Biochemist: This site on adenylyl-sulfate kinase mixes acidic, basic and nonpolar side chains, so an antibody must cover greasy patches without stranding charges away from water.

The target is: MLIIFGGLPGSGKSTIAQALALELQTTYLRLDSIEQAIRSASSLPVGADVGPAGYVVLYRIAVDNLRLGRTVIADTVNSIDITRAAFRATAREANRAFIEVEIMCSDKTVHQHRAESRVSTVEGLIPPTWNQIQARKFEPWTPDLRIDTTLLSVEESVMEIMKLVKQVRTDQT

The starting Fv, numbered sequentially along each chain, is: VH: QVQLQESGPGLVKPSQTLSLTCTVSAYSVYQRILYNWIRQHPGKGLEWIGYINTDGRTDYNPSLKSRVTISRDTSKNQFSLKLSSVTAADTAVYYCARRLKYTDFASWGQGTTLTVSS VL: DIQMTQSPSSLSASVGDRVTITCRASQNIFNELAWYQQKPGKVPKPLIYSANKLKSGVPSRFSGSGSGTDFTLTISSLQPEDVATYFCHQYFDDKPTFGAGTKLELK

A model of the two together, with the target as the first chain:
């Protein structure tokens, strides 16, 4: 199964995705890690835009792991339909089910505080500013599950996602 | 498991609005679940009318979109179809059906025949 | 919209015959295709999902094959109770479409 995350930086998305990956003992793929590795290996400036390269690498690694029968968590912003459609195609190429989970924070004060106080766990990565996050286009999305981290804890969020995973596996048989 | 049952009038006059209700035995709140209306004209194939999800988001067959409204009442475990300005061409068996997004229709109602009498 | 072209529109066969019915999608739908059986006055009954996977309780004489755009339903040895209309259905996107159906009759 491919578990496809989407959400703005500072929303709590990576915290939930990592907690879920630990609970399910899955393959966890983080776009920020991939893009930072590309910058470092290519001697690009700090914060350089690598275009679609990080996503393309992530899709390919995801297909490989899905074909081995592993569940894969894709941790990306996933802000536009192009990447969303590509994730669905990734799961389909591997002949695996998928779910789409949007993580958001409806309280802008809490969201801003998280974004500005965030310490990156990716070596050498500079987190985006609040202005950069607010300027980021996030196209309207109809996910399978939308989680508001203003309302749900990390543990509660993981439980809701796990219920959906179980339901999708049951309904397909 | 999940059971669906259509209810509504068997006969509607031309130019009126058709109104059908589907009662669901276990209405789920997950957005991945799509509650659909499908119809079948006499001696013909199936035609998808539209769906409503658990958030109230709808999508409709483009050929019917101008005349169709699908709505829900989660307190009664129901969703409804309204089709305006009916003609004899709207005579069909109407089904409600439930699926997960990106899966087949696992649950169907029994169907209700609607006749538009000119 | 994804168009589903189903053929033949009707078919006559004898008990014990091998029957094949085809569907073609207007675009790649991978394996996201289902087959339904409908008897007169009855609701559609799901037979096959994911192009080739049998629903629980469906007799093993039914099989599905294909991927991408071309799909086939096969009945290996026709039984009298298999007289019905058969539909394909794509669920690749959230706007489902159906084949026009194949009426299967006994000779």
């Amino acid at each position: 199964m491919l578990i496809i995350f989407g959400g703005l930086p500072g929303s709590g998305k990576s915290t939930i995705a990592q907690a879920l990956a630990l609970e399910l003992q899955t393959t966890y793929l983080r776009l920020d890690s991939i893009e930072q590795a590309i910058r470092s290996a290519s001697s690009l400036p700090v914060g350089a835009d690598v275009g679609p390269a990080g996503y393309v690498v992530l899709y390919r690694i995801a297909v490989d792991n899905l074909r081995l029968g592993r569940t894969v968590i894709a941790d990306t912003v996933n802000s536009i339909d192009i990447t969303r459609a590509a994730f669905r195609a990734t799961a389909r190429e591997a002949n695996r089910a998928f779910i789409e989970v949007e993580i958001m924070c409806s309280d802008k004060t809490v969201h801003q505080h998280r974004a500005e106080s965030r310490v990156s766990t990716v070596e050498g990565l500079i987190p985006p500013t609040w202005n950069q996050i607010q300027a980021r286009k996030f196209e309207p999305w109809t996910p399978d599950l939308r989680i508001d981290t203003t309302l749900l804890s990390v543990e509660e969020s993981v439980m809701e996602i796990m219920k959906l995973v179980k339901q999708v596996r049951t309904d397909q048989t | 498991q999940v059971q669906l049952q259509e209810s509504g009038p068997g006969l509607v006059k031309p130019s009126q609005t058709l109104s059908l209700t589907c009662t669901v035995s276990a209405y789920s709140v997950y957005q991945r679940i799509l509650y659909n209306w499908i119809r079948q004209h006499p001696g013909k194939g199936l035609e998808w009318i539209g769906y409503i999800n658990t958030d109230g988001r709808t999508d409709y067959n483009p050929s019917l979109k101008s005349r169709v409204t699908i709505s829900r009442d989660t307190s009664k475990n129901q969703f409804s179809l309204k089709l305006s300005s009916v003609t004899a061409a709207d005579t069909a068996v109407y089904y409600c059906a439930r699926r997960l997004k990106y899966t087949d229709f696992a649950s169907w109602g029994q169907g209700t025949t609607l006749t538009v009498s000119s | 919209d994804i168009q589903m072209t189903q053929s033949p529109s009707s078919l006559s066969a004898s008990v014990g015959d091998r029957v094949t019915i085809t569907c073609r999608a207007s675009q790649n739908i991978f394996n996201e295709l289902a087959w339904y059986q409908q008897k007169p006055g009855k609701v559609p009954k799901p037979l096959i999902y994911s192009a080739n996977k049998l629903k629980s309780g469906v007799p093993s004489r039914f099989s599905g094959s294909g991927s991408g755009t071309d799909f086939t339903l096969t009945i290996s040895s026709l039984q009298p109770e298999d007289v019905a209309t058969y539909f394909c259905h794509q669920y690749f996107d959230d706007k489902p479409t159906f084949g026009a159906g194949t009426k299967l009759e006994l000779k």

Structural biologist: All structures and outcomes here are predicted rather than measured, and real binding may differ. Each variant is compared with the parent, the best design so far.

Biochemist: The starting Fv has no reliable pose, so no contacts can be assigned. What does light-chain F30Y do?

Structural biologist: It is favored by the calculation and becomes the parent. The tyrosine lies against target R92 and E93, where a hydroxyl-bearing ring probably suits the charged surroundings.

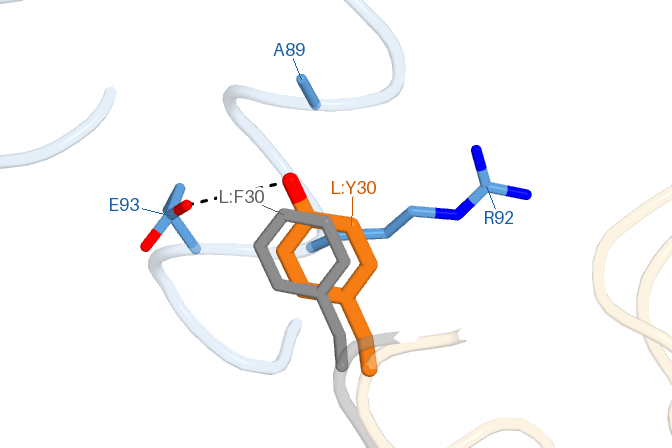
Light-chain F30Y beside target A89, R92 and E93, with the old side chain gray, the new one orange and the target blue. Each close-up shows one of several predicted models, with close polar atoms joined by dashes; some don't hold up in repeat predictions, and the text doesn't count them.

Biochemist: Heavy-chain Y102 rests on target R88 and F98. What about Y102H?

Structural biologist: The calculation disfavors it, so tyrosine stays. Histidine still meets target F98 and hydrogen-bonds to R92, but leaves R88. The larger ring may span this patch better.

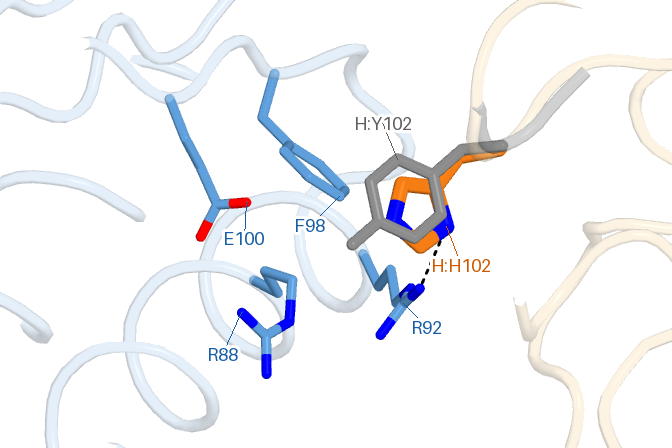
Heavy-chain Y102H with target R88, R92, F98 and E100.

Biochemist: Take heavy-chain N53S, L100V and Y102I with light-chain Y30S. In that order, the old residues graze target T142 and contact V168/D171, R88/F98 and R92/E93.

Structural biologist: That variant is strongly disfavored and dropped. No reliable pose remains. Losing both aromatic rings could matter, but no change is isolated.

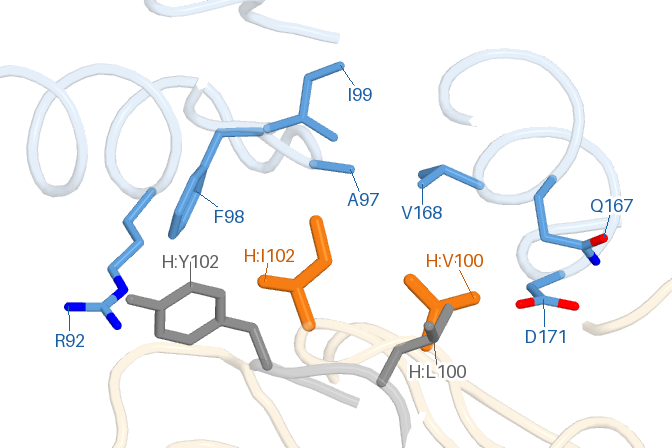
Heavy-chain Y102I and L100V near target R92, F98, V168 and D171.

Biochemist: Light-chain F92 touches target R92 and makes a backbone hydrogen bond to it. Does F92Y matter?

Structural biologist: The calculation is essentially indifferent, and phenylalanine stays. Both interactions persist, so the hydroxyl seems to add little.

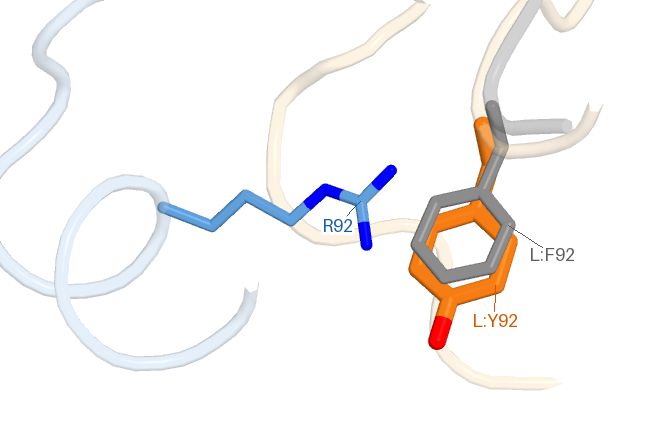
Light-chain F92Y with target R92.

Biochemist: Heavy-chain R32 forms a salt bridge and a backbone hydrogen bond with target D144, bonds to the F98 backbone and touches V168. And R32K?

Structural biologist: It is strongly favored and carried forward. Lysine keeps the backbone bond and lies against target P143 and D144, near the like charge of R146, but gives up the other interactions. Heavy-chain Y30 moves from target L164 to L152 and E160, while heavy-chain Q31 takes up target L164. The gain may come from this resettling, since lysine's own contacts don't explain it.

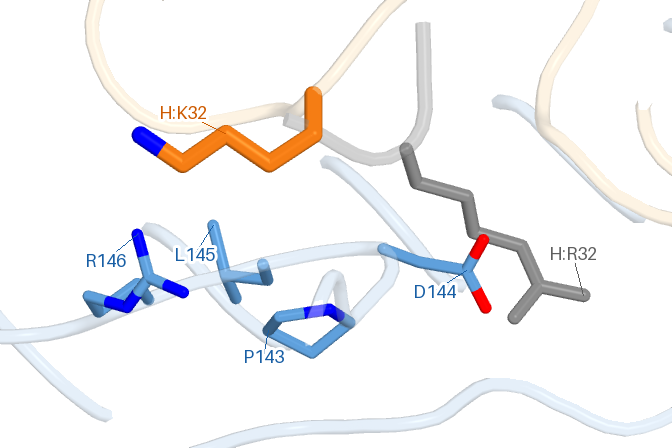
Heavy-chain R32K with target P143, D144, L145 and R146, the old binder laid onto the new pose.

Biochemist: What about heavy-chain Y30M, K32R, Y102D and A106K together? The old residues meet target L152/E160, P143/D144, R88/F98 and D171 respectively, with heavy-chain Y102 now hydrogen-bonded to target R88.

Structural biologist: The calculation strongly disfavors the set, and the parent stands. The variant cannot be placed with confidence. New charges at packing positions may be responsible.

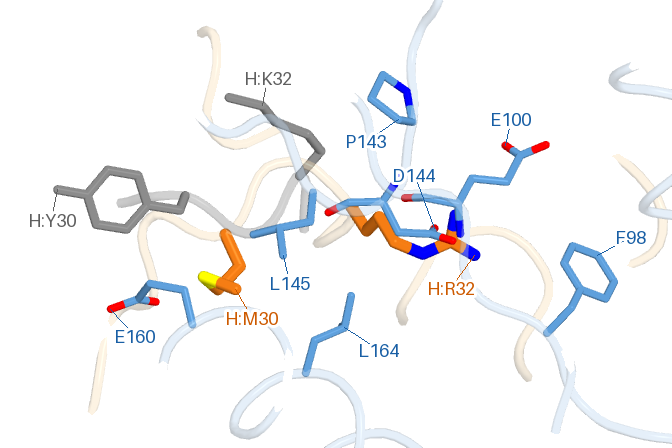
Heavy-chain K32R and Y30M near target F98, D144, E160 and L164, the variant laid onto the parent's pose.

Biochemist: Light-chain Y49, in the framework, touches target Q172 and bonds to its backbone, while light-chain N52 brushes target N95. How do Y49H and N52G fare?

Structural biologist: They come out about level and are not kept. Histidine preserves both interactions, and glycine loses only a marginal contact, which may explain the tie.

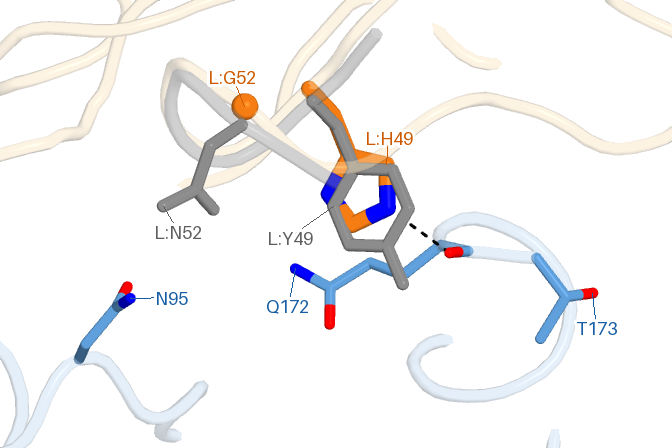
Light-chain Y49H and N52G with target N95, Q172 and T173.

Biochemist: Heavy-chain Q31 sits against target L164. What does Q31I bring?

Structural biologist: It is neither favored nor disfavored, so glutamine remains. Isoleucine touches target K163 as well, and heavy-chain K101 bonds to target T142, but heavy-chain K32 leaves target P143. These shifts may cancel.

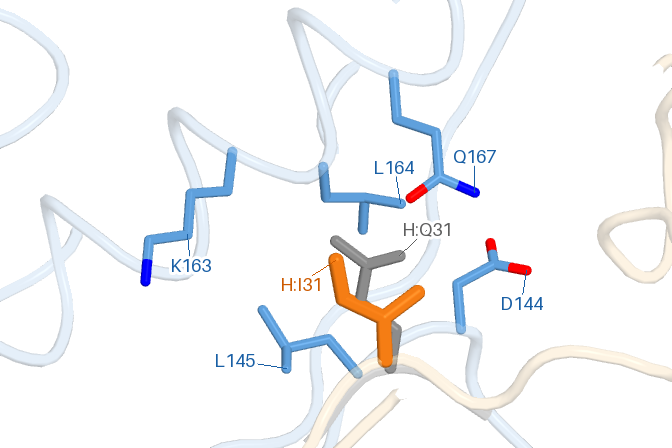
Heavy-chain Q31I near target K163, L164 and Q167.

Biochemist: Consider heavy-chain Y102N with light-chain S56D. The tyrosine engages target R88 and F98, and the serine skims target T173.

Structural biologist: The pair is strongly disfavored and discarded, with no dependable pose. I suspect the lost ring, given the histidine result at that position, though the added charge could contribute.

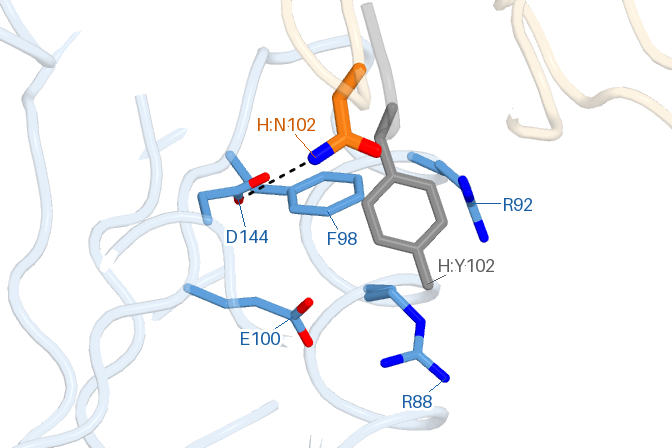
Heavy-chain Y102N near target R88, R92 and F98.

Biochemist: Light-chain N31 hydrogen-bonds to target N95, and light-chain E32 forms a salt bridge with target R92. What of N31Y plus E32D?

Structural biologist: The calculation favors them, and both enter the parent. Tyrosine lies against target N95, and the shorter aspartate retains the bridge. Light-chain S50 and N52 gain hydrogen bonds to target N95, suggesting a closer fit, though neither change can take sole credit.

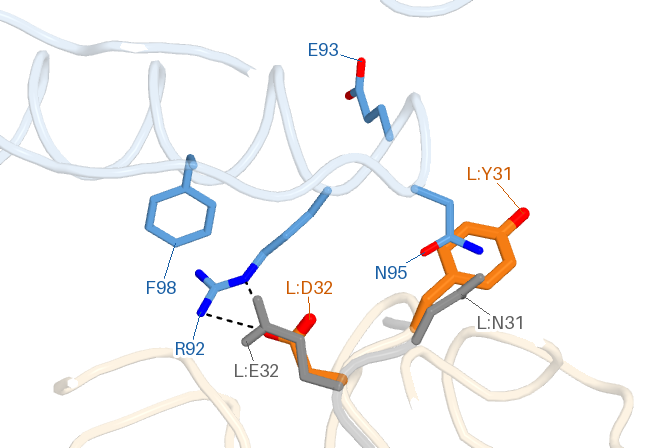
Light-chain N31Y and E32D with target R92, E93, N95 and F98.

Biochemist: Now take heavy-chain K32R, T103R and D104F with light-chain L33V. Only the lysine has steady contacts, at target P143 and D144.

Structural biologist: This variant is favored, and all four changes are kept. Heavy-chain R103 hydrogen-bonds to target Q172, and heavy-chain F104 meets target D171, while light-chain V33 makes no steady contact. Heavy-chain R32 keeps lysine's contacts and also leans on target R146, whose backbone now pairs with that of heavy-chain Y30. Heavy-chain D55 loses its salt bridge to target R146. Extra coverage and less negative charge near target D171 may help, but the contributions cannot be separated.

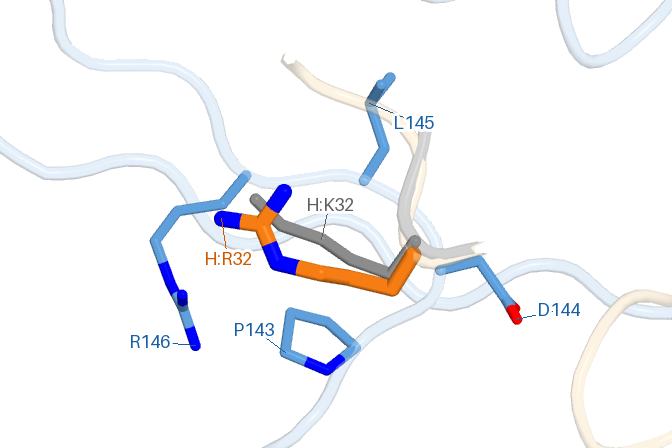
Heavy-chain K32R with target P143, D144, L145 and R146.

Biochemist: And heavy-chain Y30F, D55A and R103T with light-chain Y31N? The old residues respectively engage target R146/L152/E160, graze R146, bond to Q172 and touch N95.

Structural biologist: They are strongly disfavored, so the parent holds. Heavy-chain F30 shifts to target L145, K163 and L164, losing the backbone pairing, and heavy-chain A55 and T103 have no steady contacts. Light-chain N31 bonds to the target R92 backbone, and salt bridges form to target D144 and D171, but these apparently fail to compensate.

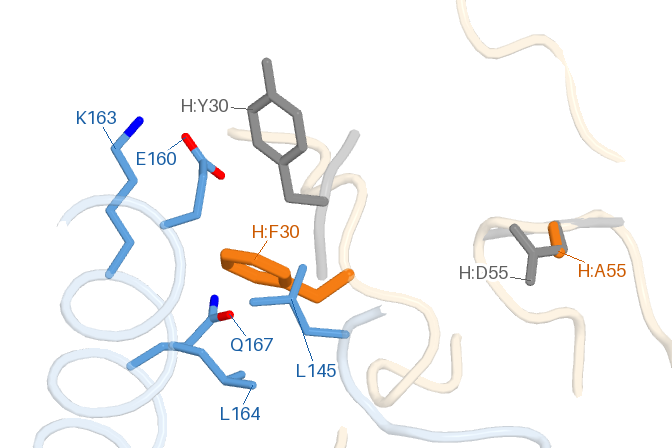
Heavy-chain Y30F and D55A near target L145, E160, K163 and L164, the old binder laid onto the new pose.

Biochemist: Heavy-chain Y30 pairs backbones with target R146 and covers L152 and E160. What about Y30L alone?

Structural biologist: The calculation has no clear preference, and tyrosine stays. Leucine retains only the target E160 contact, so a bulky nonpolar side chain may suffice.

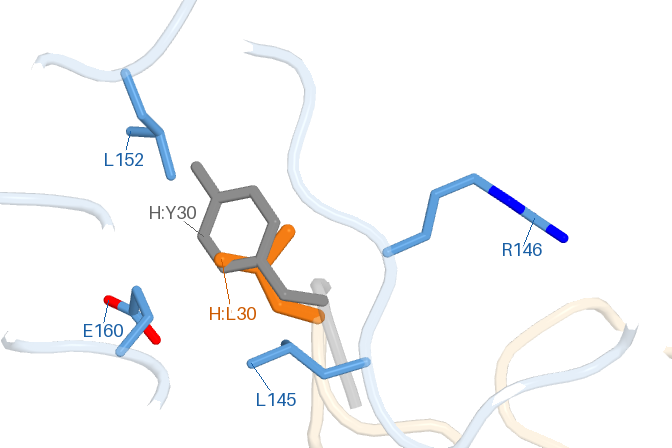
Heavy-chain Y30L with target L145, R146, L152 and E160.

Biochemist: What happens with heavy-chain Y102T, replacing the ring that bonds to target R88 and rests on F98?

Structural biologist: It is disfavored and set aside. Threonine keeps target F98 but loses R88, as histidine does. A new bond from heavy-chain K101 to the target T142 backbone seems insufficient to offset that.

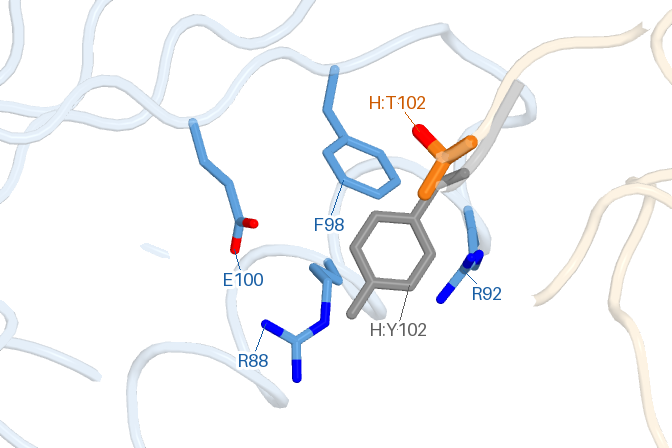
Heavy-chain Y102T with target R88, R92, F98 and E100.

Biochemist: Take heavy-chain D55S, R98D and R103Y with light-chain Y30N. The old residues respectively brush target R146, brush Q167, bond to Q172 and cover R92/E93.

Structural biologist: The calculation strongly disfavors this combination, leaving the parent unchanged. No convincing pose emerges. The charge reversal or the lost light-chain ring could be responsible, among other causes.

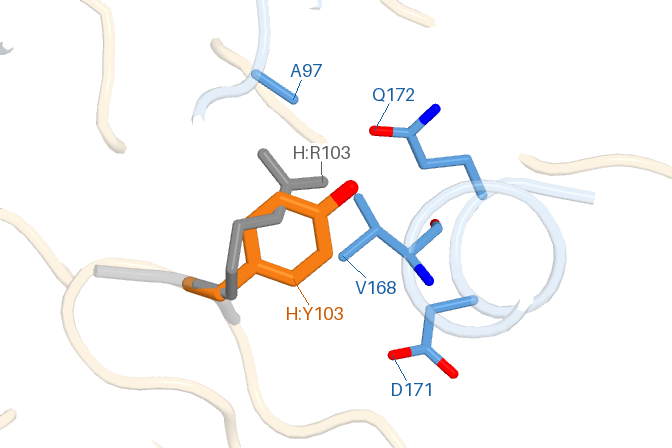
Heavy-chain R103Y with target A97, V168, D171 and Q172, the variant laid onto the parent's pose.

Biochemist: How about heavy-chain Y30S with light-chain Y31W? The former tyrosine meets target R146, L152 and E160, and the latter meets target N95.

Structural biologist: The pair is disfavored and not adopted. Serine hydrogen-bonds to target E160 and tryptophan still touches N95, but heavy-chain Y102 and R103 lose their bonds to target R88 and Q172. Either size change might disturb the fit.

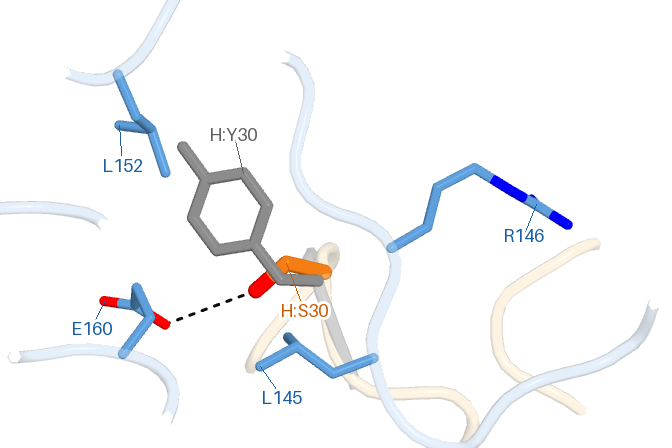
Heavy-chain Y30S with target L145, R146, L152 and E160.

Biochemist: Which design is best overall?

Structural biologist: It carries heavy-chain T103R and D104F with light-chain F30Y, N31Y, E32D and L33V, and heavy-chain position 32 is back to arginine. The calculation strongly favors it over the start, and its predicted interface is confident.

Its sequence is: VH: QVQLQESGPGLVKPSQTLSLTCTVSAYSVYQRILYNWIRQHPGKGLEWIGYINTDGRTDYNPSLKSRVTISRDTSKNQFSLKLSSVTAADTAVYYCARRLKYRFFASWGQGTTLTVSS VL: DIQMTQSPSSLSASVGDRVTITCRASQNIYYDVAWYQQKPGKVPKPLIYSANKLKSGVPSRFSGSGSGTDFTLTISSLQPEDVATYFCHQYFDDKPTFGAGTKLELK

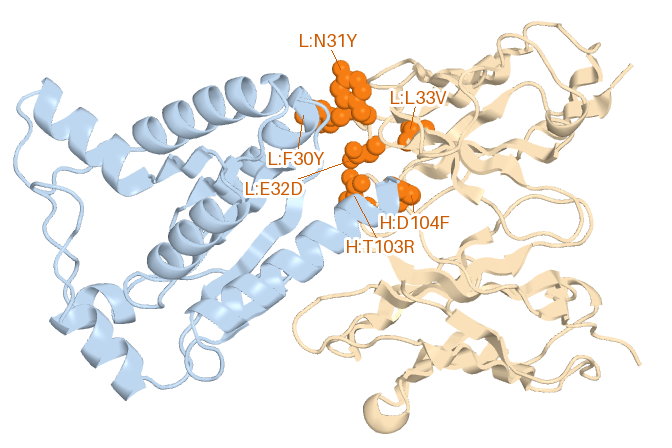
The whole final complex, with the target pale blue, the binder pale orange and side chains that differ from the start as orange spheres.

Biochemist: So what does this target want from a binder?

Structural biologist: The predictions most clearly favor tyrosine at light-chain 30, against target R92 and E93, and at heavy-chain 102, spanning target R88 and F98. With support only from grouped changes, they also favor light-chain Y31 on target N95, light-chain D32 paired with target R92, and heavy-chain R103 and F104 at target Q172 and D171.

Heavy-chain 32 holds the target D144 backbone as either lysine or arginine, with the preference apparently depending on context. Heavy-chain 30 accepts tyrosine or leucine beside target E160.

Avoid shrinking heavy-chain Y102, and be wary of small polar residues at position 30 of either chain, although those appear only in combinations. Extra salt bridges alone are no assurance of better predicted binding.